Engineer: How does a nanobody grip a helical surface where leucines lie among acidic and basic side chains? It must cover the greasy patches without crowding like charges together. The target is a DUF465 domain-containing protein from Acidobacteriota.

Target sequence: MSYESIKAELLKNDAEFKRLYQEHQDCEGRLESIQEQGNLSADEETQAKAIKLHKLALKDRMESIIRSHSAT

Starting nanobody: QVQLVESGGSLVQPGGSLRLSCAASGRTSDIDIMGWFRQAPGKEREFVAAIGKLSGSINYADSAKGRFTLSRDNTKNTVYLQMNSLKPDDTAVYYCAAITLRRVGSSFVSVWYWGQGTQVTVSS

Backbone model:
């Protein structure tokens, strides 16, 4: 199966993958909201960096799951 | 239980280059992210760069873009930070970090692991 086909099936049928995806989308929304201001406080910069790393970790975990389905 | 060991910190002149290494051991299959932070005296620890283990996505702090290159050897569970065009402002203790995701209820929490740090000093 293609990468995109596996991802689509997981989003439909795998509750864990759907949670990861939703949290990743939530991180993207939070980052957009923070960055729309243009001038970030020190606290906002720290928050944005933590969100970016959490988002990256979510992406990496989703990638791991997709690869395990490709190997079956 | 992830252990991180940094190496490569040194005294260098402005304009010089340095390569930092961080080797992970323990439950390395659980690692989602590896990267680098730094802390200068009297300042808070600041993000430098991070890479996803499988995704390969890299994020750089603005201060690192164009001068620092993060790379990874997955077979050794090691990340490297190549630092070029070093400036006195780059003087800091550089910490390796690893992140694993742990499920807590219906959401995910990042669990952080830190190395001991390696000193980088940029001075004439």
């Amino acid at each position: 199966m293609s990468y995109e086909s596996i991802k689509a099936e997981l989003l439909k049928n795998d509750a864990e993958f759907k949670r990861l995806y939703q949290e990743h989308q939530d991180c993207e929304g939070r980052l957009e909201s923070i960055q729309e201001q243009g001038n970030l406080s020190a606290d906002e910069e720290t928050q944005a960096k933590a969100i970016k790393l959490h988002k990256l970790a979510l992406k990496d975990r989703m990638e791991s799951i997709i690869r395990s389905h490709s190997a079956t | 239980q992830v252990q991180l060991v940094e190496s490569g910190g040194s005294l260098v002149q402005p304009g010089g280059s340095l390569r930092l290494s961080c080797a992970a051991s323990g439950r390395t299959s659980d690692i989602d992210i590896m990267g680098w932070f730094r802390q200068a005296p009297g300042k808070e620890r600041e993000f430098v760069a991070a890479i996803g283990k499988l995704s390969g996505s890299i994020n750089y702090a603005d201060s690192a873009k164009g001068r620092f290159t993060l790379s990874r050897d997955n077979t050794k569970n090691t990340v490297y930070l190549q630092m070029n065009s070093l400036k006195p402002d780059d003087t800091a203790v550089y910490y390796c970090a690893a992140i694993t995701l742990r499920r807590v209820g219906s959401s995910f929490v990042s669990v952080w692991y830190w190395g001991q740090g390696t000193q980088v000093t940029v001075s004439s």

Analyst: Every structure and binding effect here is inferred by computation, not observed. Numbering runs sequentially along each chain, without an antibody scheme. Substitutions are always in the binder, and each step is compared with the template, the best design so far.

Engineer: With arginine in place of Lys53 in CDR2, does the binder hold on any differently?

Analyst: Not really; predicted binding is unchanged, so lysine stays. Either residue hydrogen-bonds to target Asp60 through its backbone, which may be why the side chain matters little.

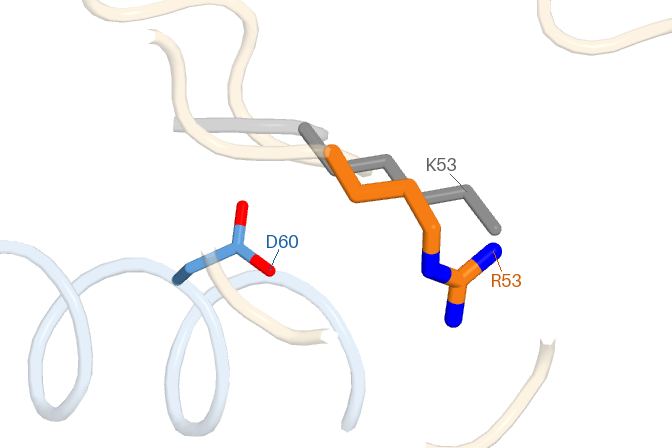
Arginine in place of Lys53 beside target Asp60, with the old side chain gray, the new one orange and target residues blue. In every panel, a dashed line is a polar contact in that particular model; the discussion ignores those that don't recur across predictions.

Engineer: What is the net effect of serine in place of Gly52, also in CDR2?

Analyst: None is predicted, and we keep glycine. It only grazes target Leu56 and Asp60, while serine rests against both and hydrogen-bonds to Asp60. The added contacts bring no evident benefit.

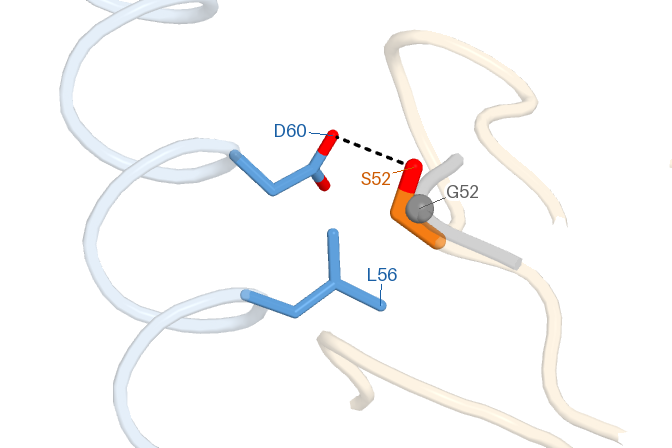
Serine in place of Gly52, with target Leu56 and Asp60.

Engineer: Would arginine in place of Ser55 in CDR2 bind better or worse?

Analyst: Neither, by prediction, so serine remains. Arginine keeps the backbone bond to target Asp60 and reaches Glu63, but brings positive charge near target Arg67, which loses its bond to the binder's Leu54 backbone. These effects may cancel.

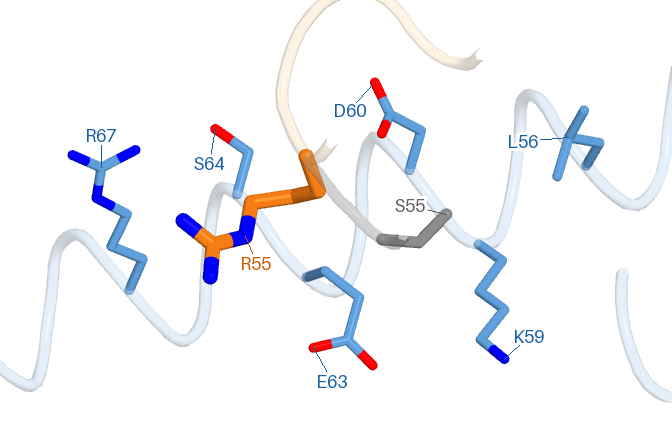
Arginine in place of Ser55, with target residues including Asp60, Glu63 and Arg67.

Engineer: Does threonine in place of Leu54 in CDR2 impair binding?

Analyst: No, it improves predicted binding and enters the template. Threonine keeps leucine's backbone bonds to target Asp60 and Arg67 and its contact with Ser64 and Arg67, adding contact with Glu63 and a hydrogen bond to Asp60. A shorter, branched side chain may simply fit this polar patch better.

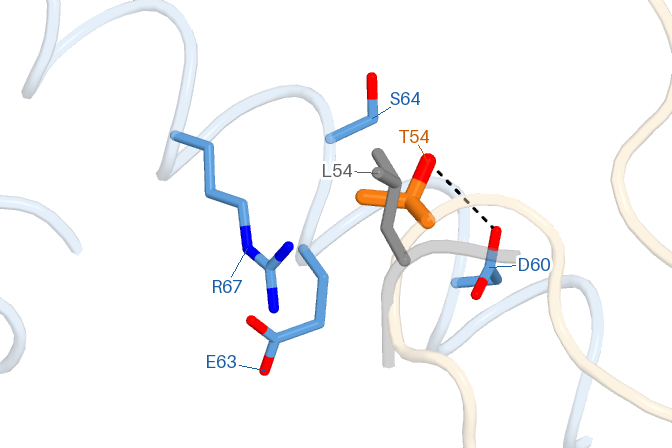
Threonine in place of Leu54, with target Asp60, Glu63, Ser64 and Arg67.

Engineer: How does a variant stack up with serine in place of Ile33, valine in place of Ser55, threonine in place of Asn59 and lysine in place of Ser106?

Analyst: Far behind in the predictions, and it is dropped. No reliable bound arrangement emerges. In the template, Ile33 covers target Leu56 and Ala57, Ser55 hydrogen-bonds to target Asp60, and the other two hardly make contact. Losing that cover or that hydroxyl could hurt, but no substitution is isolated.

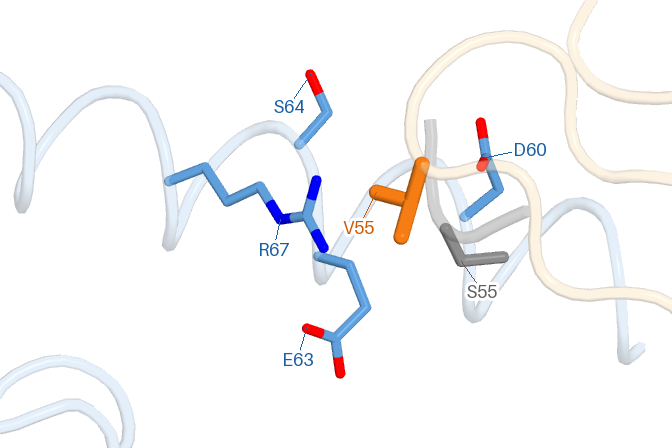
Valine in place of Ser55, with target Asp60, Glu63, Ser64 and Arg67.

Engineer: If we put asparagine in place of Asp32 in CDR1, does the grip change?

Analyst: Yes, it is predicted to hold better, and asparagine carries forward. Aspartate forms a salt bridge with target Arg61 but sits near the negative Asp60. Neutral asparagine hydrogen-bonds to Asp60 and lies against Ala57, Asp60 and Arg61. Relieving the repulsion seems worth more than the salt bridge.

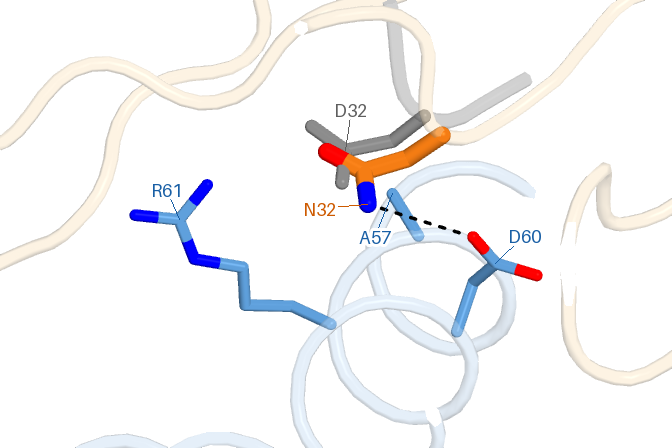
Asparagine in place of Asp32, with target Ala57, Asp60 and Arg61.

Engineer: What is the net effect of valine in place of Lys53?

Analyst: No net effect is computed, so the template stands. The backbone bond to target Asp60 survives without the positive charge. Elsewhere, binder Arg103 gains a salt bridge with target Glu16, to no apparent advantage.

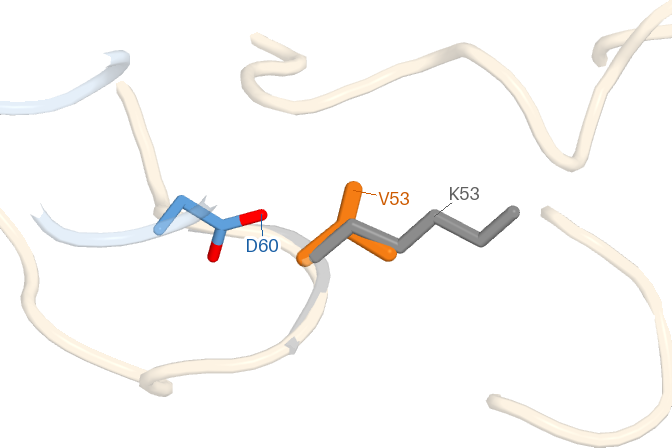
Valine in place of Lys53, with target Asp60.

Engineer: Would tyrosine in place of Gly52 bind better or worse?

Analyst: Far worse, by prediction, and glycine stays. The ring presses against target Leu56 and Lys59, while binder Ser55 loses its hydrogen bonds to Asp60 and its contact with Glu63. Where serine fits, a ring probably pushes the loop out of position.

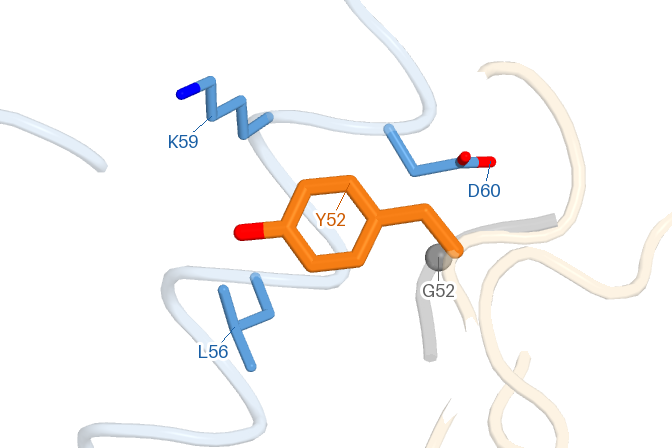
Tyrosine in place of Gly52, with target Leu56, Lys59 and Asp60.

Engineer: Take leucine in place of Ile31, aspartate in place of Asn32, aspartate in place of Ser55 and valine in place of Ser110. Is binding impaired?

Analyst: Yes, predicted binding falls sharply, and none is kept. The aspartates form salt bridges with target Arg61 and Lys59, but both sit near target Asp60 and give up hydrogen bonds to it. Valine touches target His54 without serine's hydrogen bond, and leucine makes no lasting contact. Repulsion is a plausible cause, though the blame cannot be divided.

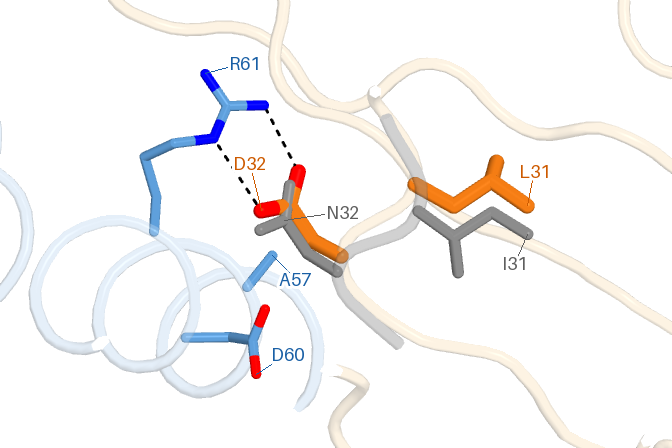
Aspartate in place of Asn32 and leucine in place of Ile31, with target Ala57, Asp60 and Arg61.

Engineer: How does arginine in place of Asn32 compare with the template?

Analyst: Roughly level in predicted binding, so asparagine remains. Arginine turns the hydrogen bond with target Asp60 into a salt bridge, while binder Leu101 loses contact with target Arg61. Avoiding negative charge here seems to matter more than adding positive charge.

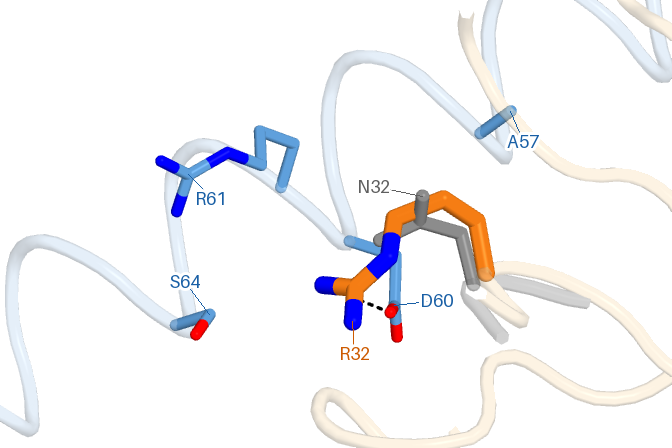
Arginine in place of Asn32, with target Ala57, Asp60, Arg61 and Ser64.

Engineer: With valine in place of Thr54, does the binder hold on differently?

Analyst: Not according to the predictions, and threonine stays. Valine keeps the backbone bonds to target Asp60 and Arg67 and nestles against the same patch. It has threonine's shape without the hydroxyl, suggesting that shape is the advantage over leucine.

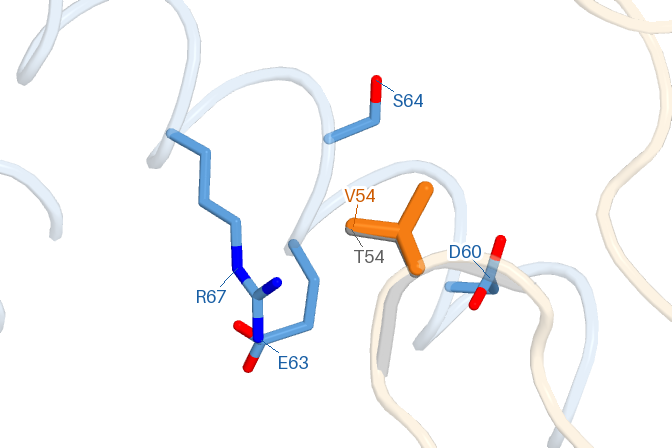
Valine in place of Thr54, with target Asp60, Glu63, Ser64 and Arg67.

Engineer: What is the net effect of valine in place of Ile33, valine in place of Lys53, aspartate in place of Ser57 and glycine in place of Ser107?

Analyst: A predicted gain, and all four join the template. Asp57 replaces serine's hydrogen bond to target Lys59 with a salt bridge. Val33 still covers target Leu56 and Ala57, Val53 keeps its backbone bond, and Gly107 only brushes target Glu23. Binder Ser55 loses a hydrogen bond to target Asp60. The salt bridge is an appealing explanation, but it is not tested alone.

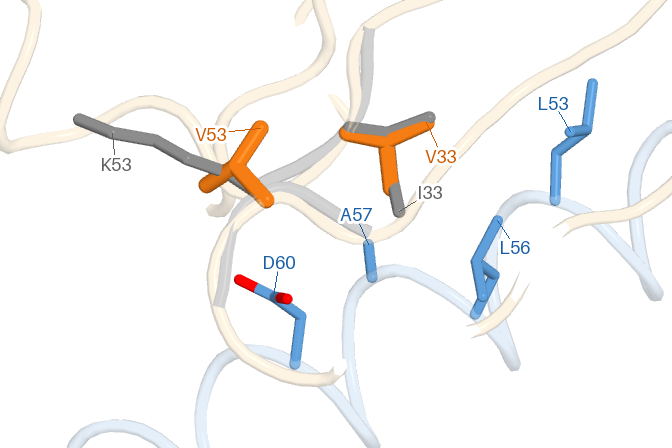
Valine in place of both Ile33 and Lys53, with target Leu53, Leu56, Ala57 and Asp60.

Engineer: Would valine in place of Ile31 in CDR1 bind better or worse?

Analyst: About the same, as modelled, so isoleucine stays. Both merely skim target Asp60, leaving little to gain or lose.

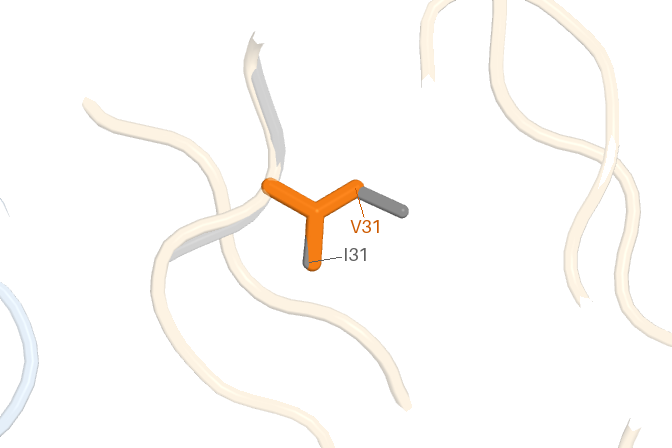
Valine in place of Ile31, with no target residue close enough to draw.

Engineer: Consider valine in place of Ile51, threonine in place of Asn59, arginine in place of Leu101 and leucine in place of Phe108. Do they impair binding?

Analyst: Yes, severely in the predictions, and they are discarded. No convincing complex is modelled. The first two positions hardly meet the target, but in the template's CDR3, Leu101 lies against target Ala57, Leu58 and Arg61, and Phe108 spans Glu16, Arg19, Leu20, Glu23 and Leu58. Adding charge near Arg61 or removing that broad ring could be costly, though neither is isolated.

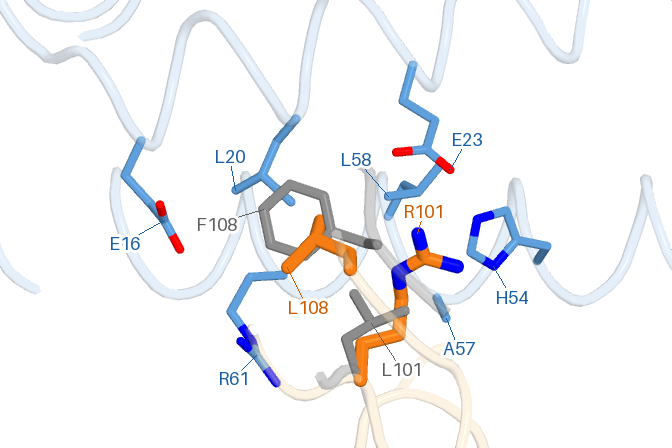
Leucine in place of Phe108 and arginine in place of Leu101, laid onto the template's pose, with target residues including Leu20, Leu58 and Arg61.

Engineer: How do tryptophan in place of Gly52, threonine in place of Val53, asparagine in place of Asp57 and methionine in place of Ser106 stack up together?

Analyst: Far behind in predicted binding, so the template stands. Tryptophan presses on target Leu56 and Lys59, asparagine loses the Lys59 salt bridge, and the other two change little. The binder's framework residues Phe37 and Phe47 also leave target Leu53. The tyrosine result makes bulk at position 52 a suspect, but the other substitutions may contribute.

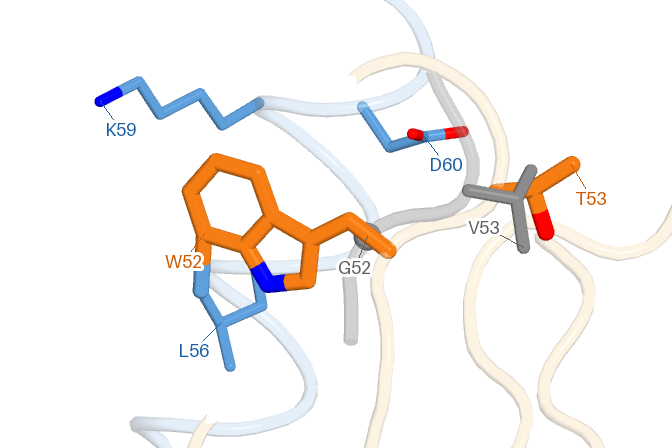
Tryptophan in place of Gly52 and threonine in place of Val53, with target Leu56, Lys59 and Asp60.

Engineer: Does glycine in place of Ser106 in CDR3 change the hold?

Analyst: No change is predicted, and serine is retained. Either residue sits at the fringe, scarcely reaching target Arg19.

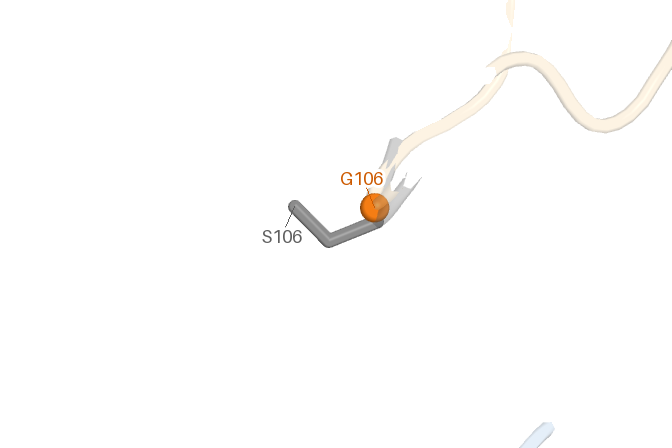
Glycine in place of Ser106, with no target residue close enough to draw.

Engineer: What is the net effect of lysine in place of Val53?

Analyst: None is computed, so valine stays. The backbone bond to target Asp60 persists, and Val53 is unlikely to explain the gain it arrived with.

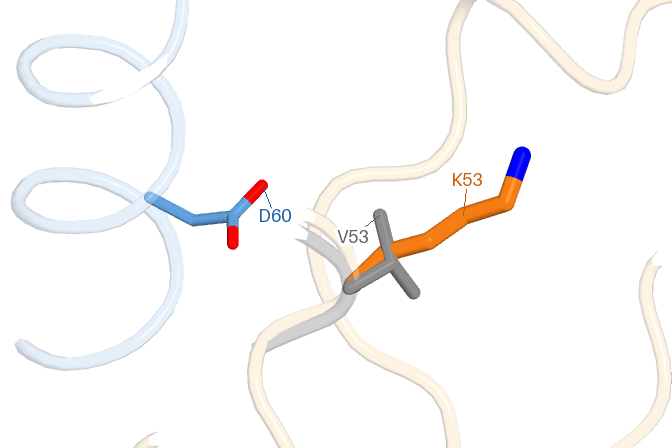
Lysine in place of Val53, with target Asp60.

Engineer: Would proline in place of Arg103 in CDR3 bind better or worse?

Analyst: Neither, by prediction, and arginine remains. Proline has no stable contact, giving up a salt bridge with target Glu16 but also removing positive charge near target Arg19. The two may offset each other.

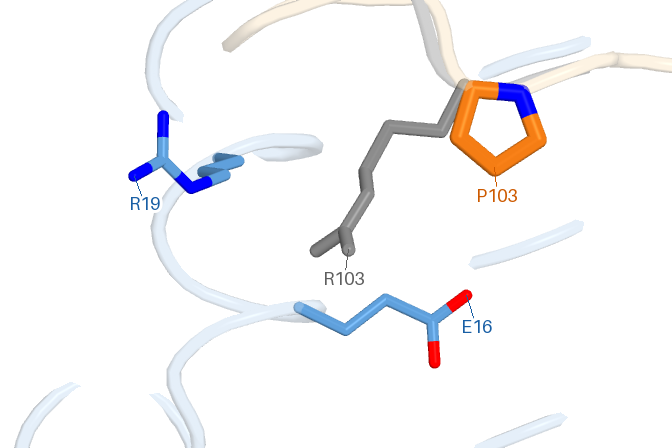
Proline in place of Arg103, with target Glu16 and Arg19.

Engineer: Does phenylalanine in place of Leu101 impair binding?

Analyst: Yes, the predicted loss is large, so leucine stays. The ring keeps leucine's contacts and adds target His54, but binder Phe108 loses target Leu58 and binder Ser55 loses target Glu63. The extra bulk probably disturbs a close fit.

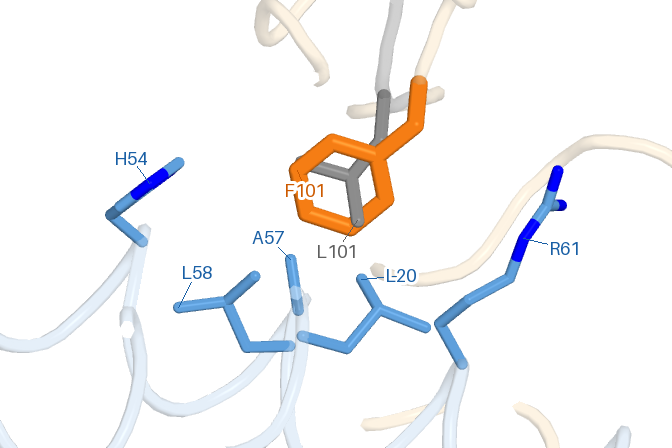
Phenylalanine in place of Leu101, with target Leu20, His54, Ala57, Leu58 and Arg61.

Engineer: Which design is best overall?

Analyst: The template carrying Asn32, Val33, Val53, Thr54, Asp57 and Gly107. It is predicted to bind far better than the start, with a confidently modelled interface.

Final nanobody: QVQLVESGGSLVQPGGSLRLSCAASGRTSDINVMGWFRQAPGKEREFVAAIGVTSGDINYADSAKGRFTLSRDNTKNTVYLQMNSLKPDDTAVYYCAAITLRRVGSGFVSVWYWGQGTQVTVSS

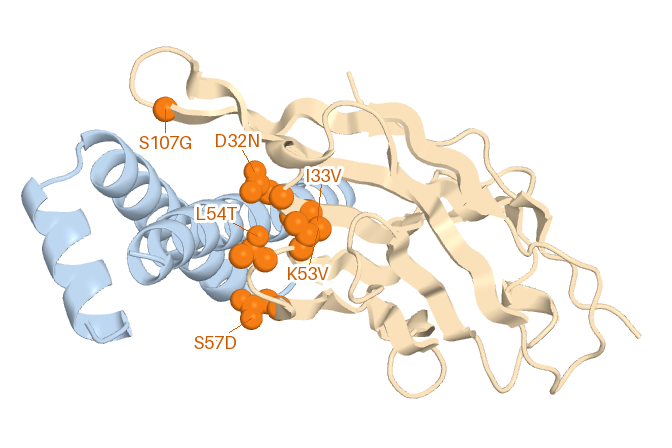
The final complex, with the target pale blue, the binder pale orange and side chains that differ from the start as orange spheres.

Engineer: What does this target want from a binder?

Analyst: The predictions favor nonpolar cover for its leucines: binder Phe37, Phe47 and Trp112 on target Leu53, Val33 on Leu56 and Ala57, Leu101 on Leu58, and Phe108 across Leu20 and Leu58. Of these, only position 101 is varied alone, and it prefers leucine to phenylalanine.

Target Asp60 is the polar hub, held by the backbone of binder residues 53 to 55. Position 53 accepts varied side chains, 54 favors compact threonine or valine, and 32 favors asparagine or arginine. Binder Asp57 pairing with target Lys59 belongs to the best design, though its own share is uncertain.

The predictions argue against rings at binder positions 52 and 101, and against negative charge beside target Asp60, even when it brings a salt bridge.